Mutating a nanobody against a Burkholderiales DUF2783 protein

The target was a DUF2783 domain-containing protein from Burkholderiales, possibly a single domain of it: MSLNTELNLADPDAFYERMIELHAGLTDQQSLRLNDRLAALLSATVADTAVLREAVAVANDGANDGADDGADDAARSPIHVAKLILLLANHIGDSAILDRIFSEGARMAAELASTPAPGNVPS

The starting nanobody, numbered sequentially along its chain, was: QVQLVESGGGSVQAGGSLRLSCVASGDFDSVFLFGWFRQAPGKEREGVAALRASTRRTYYADSVKGRFTVSLDNAKNTVYLQMNSLKPEDTALYYCAAVDFFSPRLFSKNMYEYWGQGTQVTVSA

The predicted pose of the binder on its target:
Amino acid sequence: MSLNTELNLADPDAFYERMIELHAGLTDQQSLRLNDRLAALLSATVADTAVLREAVAVANDGANDGADDGADDAARSPIHVAKLILLLANHIGDSAILDRIFSEGARMAAELASTPAPGNVPS
Amino acid sequence: QVQLVESGGGSVQAGGSLRLSCVASGDFDSVFLFGWFRQAPGKEREGVAALRASTRRTYYADSVKGRFTVSLDNAKNTVYLQMNSLKPEDTALYYCAAVDFFSPRLFSKNMYEYWGQGTQVTVSA
């Protein structure tokens, strides 16, 4: 099974705007946690180890640009996590599945906004 | 790779206007999001305006909404920040920023990959 790298989202601009809206009102730290949770949810939805491994590899491809690796750092950068989210959402493509993911994302965002992470102050 | 060069900074009295320019070169057509950030002495860099390259949709921080306008001129590969009704608290070093991939955080500096060197804006009382 391989990652679908051709455009498979029905409306990419709507997807982008929904992602922007999910992050509205969050601090930078809350947004990082939201994206980690979204990536986990999308990964569980895809549920195909070969596809997931390929998606992580593609998301990290830019890390070679003089990023010195602590190899884990490239996988955790905010830009690379956002790229992974887009790759997995595009692979799924199905609007009904993605609508459910956005509904769960909205609930996660509301929870994060109302409950500061340990050791952080909400902005 | 995208390279950004800001210009148009200067000194102006409160209530005045300035227009900043950001000339982009390199892979300009790949840019997803342009952003304008500012940093006052002793403060963190904060986002003030953003523009989606493909849709031209614009976004503003509350502190500048109604006073600042961001725009894009594709023919000149230039992003502008028109700043009207300037206040002393707008005094800062202003940066143009860009990212060539999807970013859900419009005003987070960590989501922008390319940066200019900055142009100083000083607003006197």

All structures and binding effects described here were predicted by computation, and none was measured in a laboratory.

The first trial introduced F32A in CDR1 and S108N in CDR3, and the result was expected to be a weaker binder. In the starting design, Phe32 lay against the target's Tyr16, and Ser108 formed a hydrogen bond with the target's Asp28. The mutant could not be placed reliably on the target, so its contacts are unknown. Alanine lacks the ring that met the tyrosine, and asparagine needs more room than serine, but either mutation could have been responsible. The starting design remained the template, meaning the best design so far, on which the next trial was built.

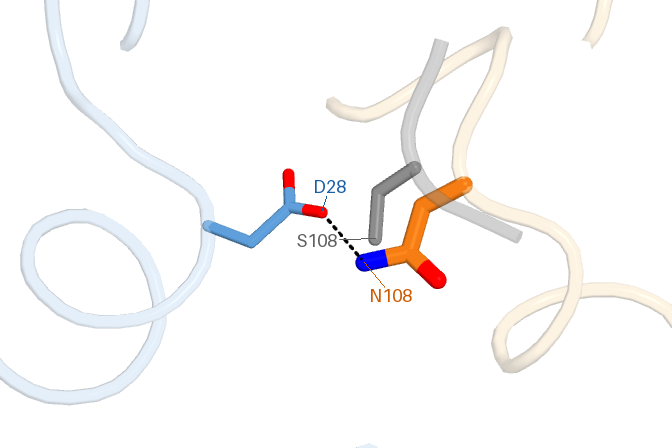
The S108N mutation beside the target's Asp28, with the old side chain in gray, the new one in orange and target residues in blue, as in all the close-ups. These views use one predicted model apiece and draw its polar contacts as dashes; only those that persist from model to model count as bonds in the text.

The second trial paired L106F with N110K, both in CDR3, and was predicted to weaken binding. The binder's Leu106 had made a hydrophobic contact with the target's Ile20, while Asn110 only grazed the target's Pro78 and Ile79. Again, no dependable model of the complex emerged. A rigid aromatic ring may have fitted poorly where leucine sat, although the added positive charge could also have mattered. Neither mutation was kept.

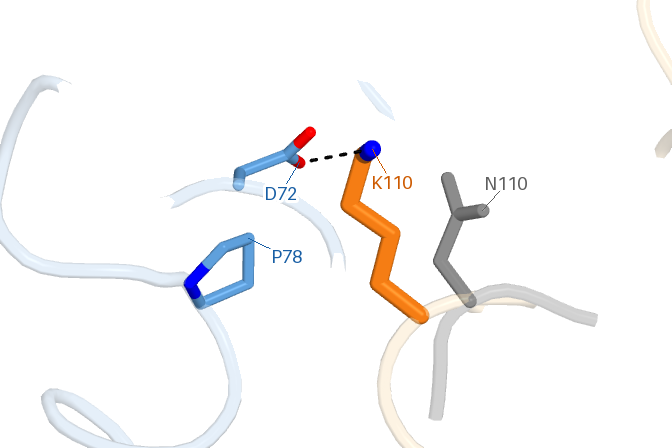
The N110K mutation with the target's Asp72 and Pro78.

With P104W and M111L, in the third trial, the modelled interface deteriorated. The binder's Pro104 had rested on the target's Met19 and His23, and its Met111 on the target's Pro78. The mutant's position on the target was uncertain. Tryptophan is far bulkier than proline and frees a backbone that proline restrains, while leucine is branched and less adaptable than methionine. Their effects could not be separated, and the template was unchanged.

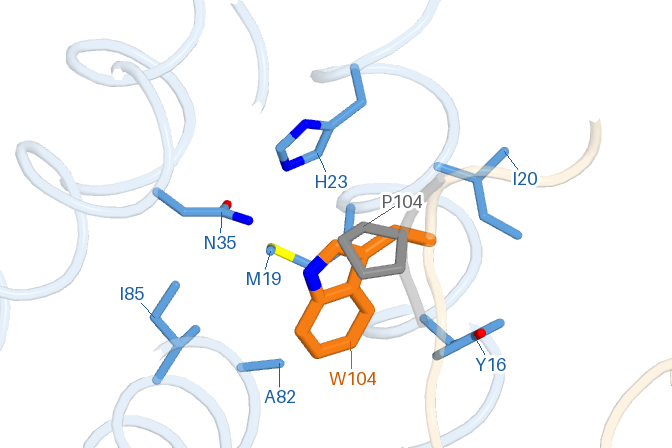
The P104W mutation among target residues including Met19, Ile20, His23 and Ala82.

In the fourth trial, R52Y in CDR2 and F101Q in CDR3 were together expected to reduce affinity. Arg52 had formed salt bridges with the target's Asp13 and Glu17 and leaned on its Tyr16, and Phe101 had lain against the target's Lys83. No trustworthy arrangement was found for this mutant either. It had given up a positive charge facing acidic helical residues as well as a broad nonpolar ring, and either loss seemed a plausible cause. Both mutations were discarded.

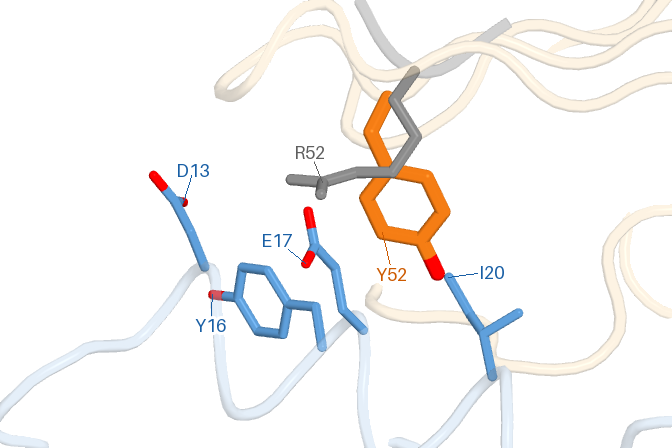
The R52Y mutation near the target's Asp13, Tyr16, Glu17 and Ile20.

The fifth trial made S103P and R105N in CDR3, a combination predicted to strengthen binding. Arg105 had hydrogen-bonded to the backbone of the target's His23 and Leu26 and formed a salt bridge with its Asp28. The shorter Asn105 gave these up, kept contact with the target's His23 and Ser31, and found a hydrogen bond to its Asn35. The binder's Ser103 had only brushed the target's Ile20, and Pro103 had no consistent partner, so any contribution from it probably came through the shape of the loop. Nearby, the binder's Phe101 and Pro104 gained contact with the target's Ala82, and Phe102 exchanged the target's Met19 for Ile20. This suggested that CDR3 had settled differently against the helices, though neither mutation could be credited alone. The double mutant became the template.

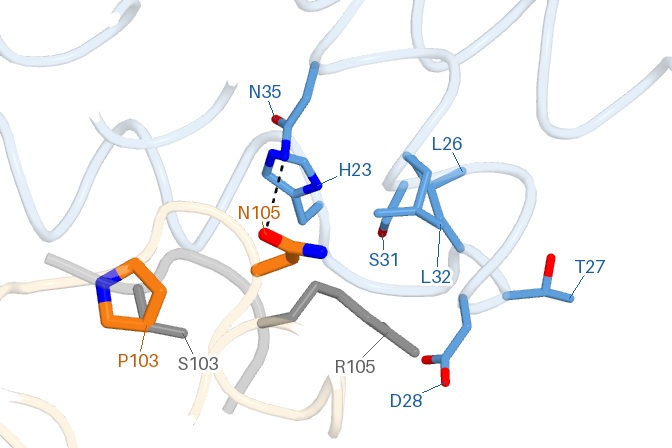
The R105N and S103P mutations, with target residues including His23, Asp28, Ser31 and Asn35.

The design from the sixth trial, carrying L106P and S108A, was expected to be a weaker binder. Little changed at the mutated positions: Pro106 still met the target's Ile20, and Ala108 was as marginal to the target's Asp28 as Ser108 had become. The differences lay elsewhere in CDR3. Phe102 left the target's Ile20 for Phe15 and Met19, Pro104 lost the target's Ala82, and Asn105 lost its hydrogen bond to the target's Asn35. The new proline may have bent the loop unfavorably, though removing the serine hydroxyl could have contributed. The template stayed as it was.

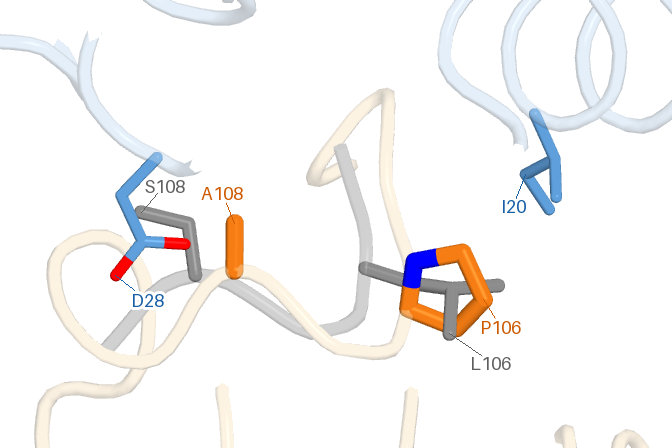
The L106P and S108A mutations with the target's Ile20 and Asp28.

The seventh trial combined Y59I in CDR2 with S108K and was predicted to weaken binding greatly. The binder's Tyr59 had hydrogen-bonded to the target's Glu17 and lain against its Ile20, while Ser108 sat just within reach of the target's Asp28. A lysine might seem a natural partner for that aspartate, but the mutant gave no credible complex in which to look for a salt bridge. Losing the aromatic ring or crowding the serine's site could each have been costly. Neither mutation was carried forward.

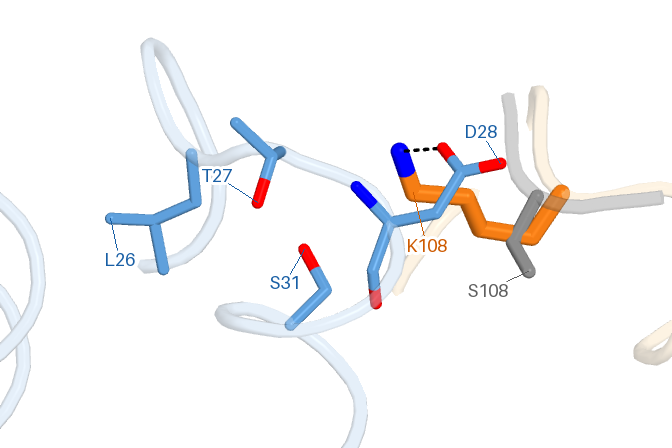
The S108K mutation near the target's Leu26, Thr27, Asp28 and Ser31.

N105V, made alone in the eighth trial, was expected to reduce affinity. Valine kept the contacts with the target's His23 and Ser31, but its nonpolar side chain could not reproduce the hydrogen bond to the target's Asn35. Since the two residues are similar in size and no other contact changed, the amide was probably what made asparagine useful here. The template retained Asn105.

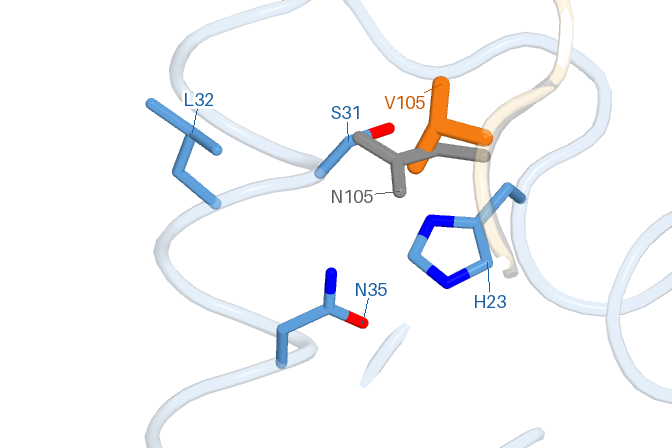
The N105V mutation with the target's His23, Ser31, Leu32 and Asn35.

In the ninth trial the mutation was L106I, and the modelled interface improved. Leucine and isoleucine both lay against the target's Ile20, so the contacts did not explain the gain. Isoleucine branches closer to the backbone, which may have given a snugger fit or a steadier loop. Ile106 joined the template.

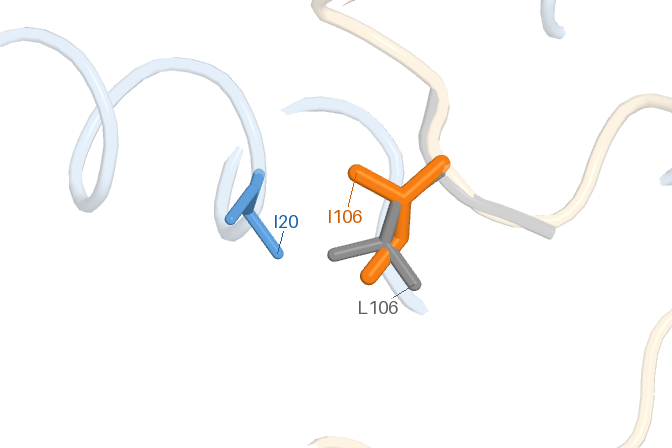
The L106I mutation beside the target's Ile20.

The tenth trial brought in F102L and N110E, giving a design expected to be a much stronger binder. The binder's Phe102 had touched the target's Tyr16 and Ile20, whereas Leu102 touched only Tyr16. Glu110 kept the contacts that Asn110 by then made with the target's Leu32 and Pro78, but placed a negative charge near the target's Asp28. A lost contact and a likely repulsion did not account for so large a predicted gain. The smaller leucine may have let the loop seat more comfortably, and the binder's neighboring Lys109, which formed a salt bridge with Asp28 in this design, may have tempered the repulsion. Both mutations entered the template, with their separate contributions unresolved.

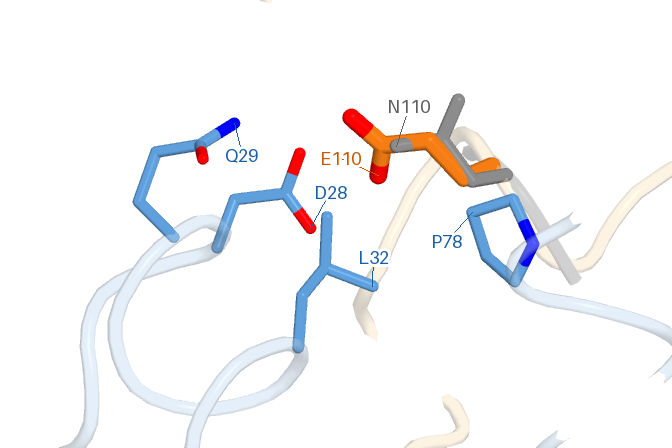
The N110E mutation with the target's Asp28, Gln29, Leu32 and Pro78.

When P104F was made in the eleventh trial, the modelled interface deteriorated sharply. The binder's Pro104 had sat on the target's Met19 and Ala82. Phenylalanine kept these and also reached the target's Phe15, His23, Ile85 and Leu86. Further along the loop, however, Asn105 lost its hydrogen bond to the target's Asn35, Lys109 its salt bridge with Asp28, and Glu110 its contact with Leu32. The larger ring, or the loss of proline's restraint, seemed to have displaced the rest of CDR3, a cost that the extra hydrophobic contact did not repay. Pro104 was retained.

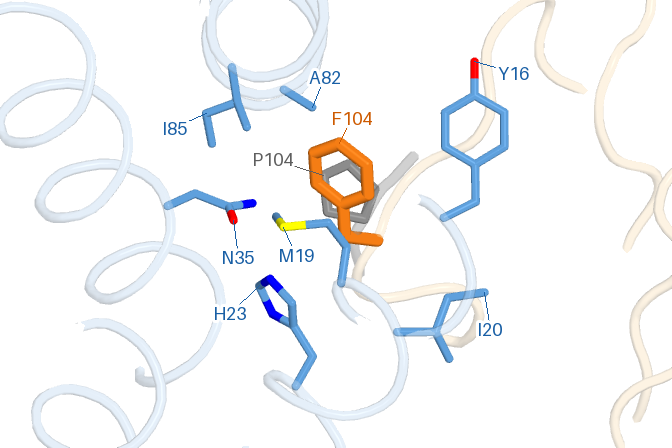
The P104F mutation among target residues including Met19, His23, Ala82 and Ile85.

The twelfth trial, with P104Y and N105L, was expected to reduce affinity severely. It replaced the proline that rested on the target's Met19 and Ala82, along with the asparagine that met the target's His23 and hydrogen-bonded to its Asn35. The resulting complex was too uncertain to interpret. The outcome agreed with the earlier single mutations to an aromatic residue at binder position 104 and a nonpolar one at 105, and the template was left alone.

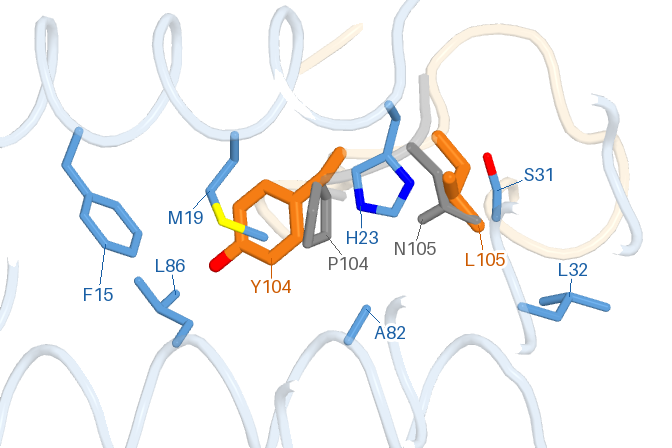
The P104Y and N105L mutations, with target residues including Met19, His23, Ser31 and Ala82.

Y59W, in the thirteenth trial, was predicted to leave binding essentially unchanged. The binder's Tyr59 had touched the target's Glu17 and Ile20 and hydrogen-bonded to the glutamate. Tryptophan lost Glu17, kept Ile20 and reached the target's Tyr16, so its broader ring apparently made up for the missing hydrogen bond. With no clear advantage to the mutation, Tyr59 stayed.

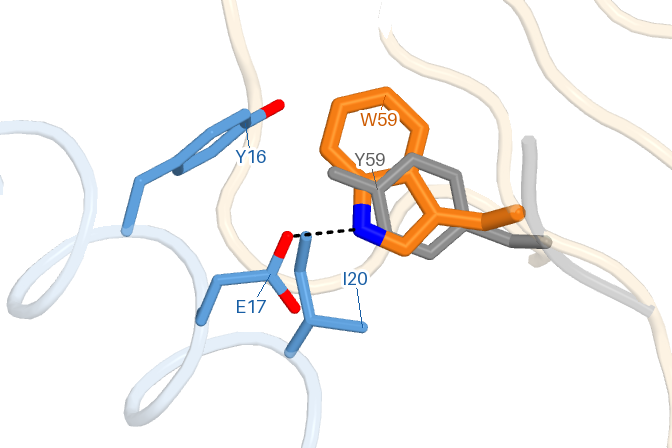
The Y59W mutation with the target's Tyr16, Glu17 and Ile20.

The fourteenth trial restored two starting residues through N105R and E110N, and the product was expected to be a far weaker binder. Arg105 touched the target's His23 and Ser31 and recovered its salt bridge with Asp28, but the hydrogen bond to the target's Asn35 was gone, as was the salt bridge from the binder's Lys109 to Asp28. Asn110 removed the nearby negative charge, yet only skimmed the target's Leu32 and Ile79, where glutamate had rested on Leu32 and Pro78. Arginine may simply have taken over lysine's partner while the loop lost its fit. Both reversions were rejected.

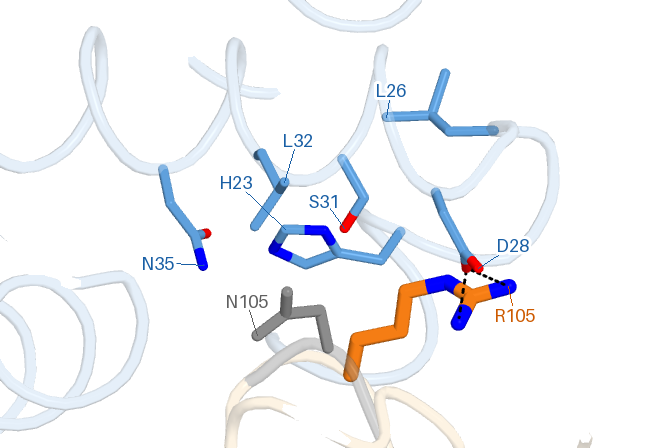
The N105R mutation with target residues including His23, Asp28, Ser31 and Asn35.

In the fifteenth trial, F101Y and K109R were predicted to weaken binding. The binder's Phe101 had spread across the target's Ile79, Ala82, Lys83 and Leu86, and tyrosine kept all but Leu86. Arg109 made only glancing contact with the target's Asp28, where lysine had formed a salt bridge. Both mutations were chemically conservative, but each lost an interaction, and either could have explained the result. Neither was adopted.

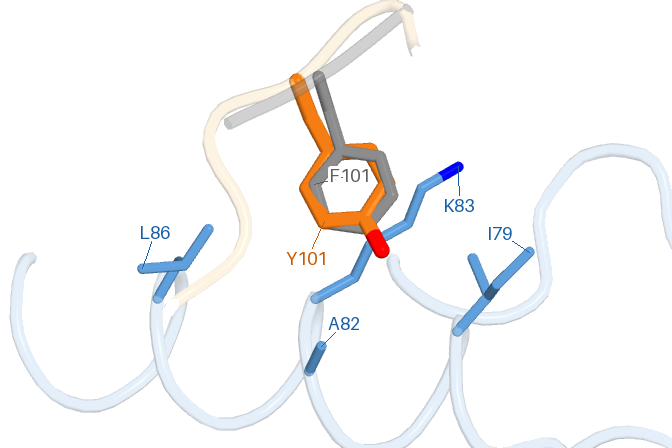
The F101Y mutation with the target's Ile79, Ala82, Lys83 and Leu86.

The best design overall was the one from the tenth trial, carrying F102L, S103P, R105N, L106I and N110E, all in CDR3. Its interface was modelled with confidence, and it was expected to be a much stronger binder than the starting nanobody. Its sequence was: QVQLVESGGGSVQAGGSLRLSCVASGDFDSVFLFGWFRQAPGKEREGVAALRASTRRTYYADSVKGRFTVSLDNAKNTVYLQMNSLKPEDTALYYCAAVDFLPPNIFSKEMYEYWGQGTQVTVSA

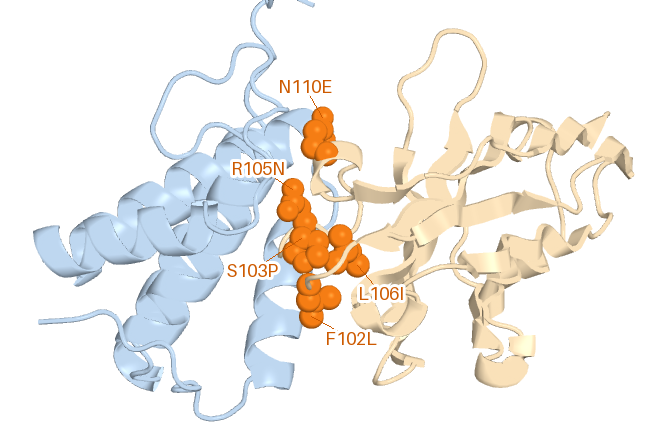
The whole final complex, with the target in pale blue, the binder in pale orange and the side chains that differ from the start as orange spheres.

The predictions favored a binder that laid a well-fitted, largely nonpolar CDR3 across the target's helices. This meant phenylalanine at binder position 101 against the target's Ile79, Ala82, Lys83 and Leu86, a compact proline at 104 against Met19 and Ala82, isoleucine at 106 against Ile20, and methionine at 111 against Pro78, Ile79 and Ala82. A short amide at 105 was preferred, apparently for its hydrogen bond to the target's Asn35. The binder's Leu102, on the target's Tyr16, its Glu110, on the target's Leu32 and Pro78, and its loop residue Pro103 belonged to favored pairs of mutations, though none was assessed alone.

The target's acidic residues were met by basic and polar partners in the best model. The binder's Arg52 paired with the target's Asp13, Arg57 and Tyr59 with Glu17, and Ser108 and Lys109 with Asp28, while tryptophan served about as well as tyrosine at position 59. The predictions argued against aromatic residues at binder position 104 and nonpolar ones at 105 and, less certainly because they came with other mutations, against a ring at 106 or any replacement tried for Ser108. Above all, they disfavored gaining a local contact or salt bridge at the expense of the fit of the rest of CDR3.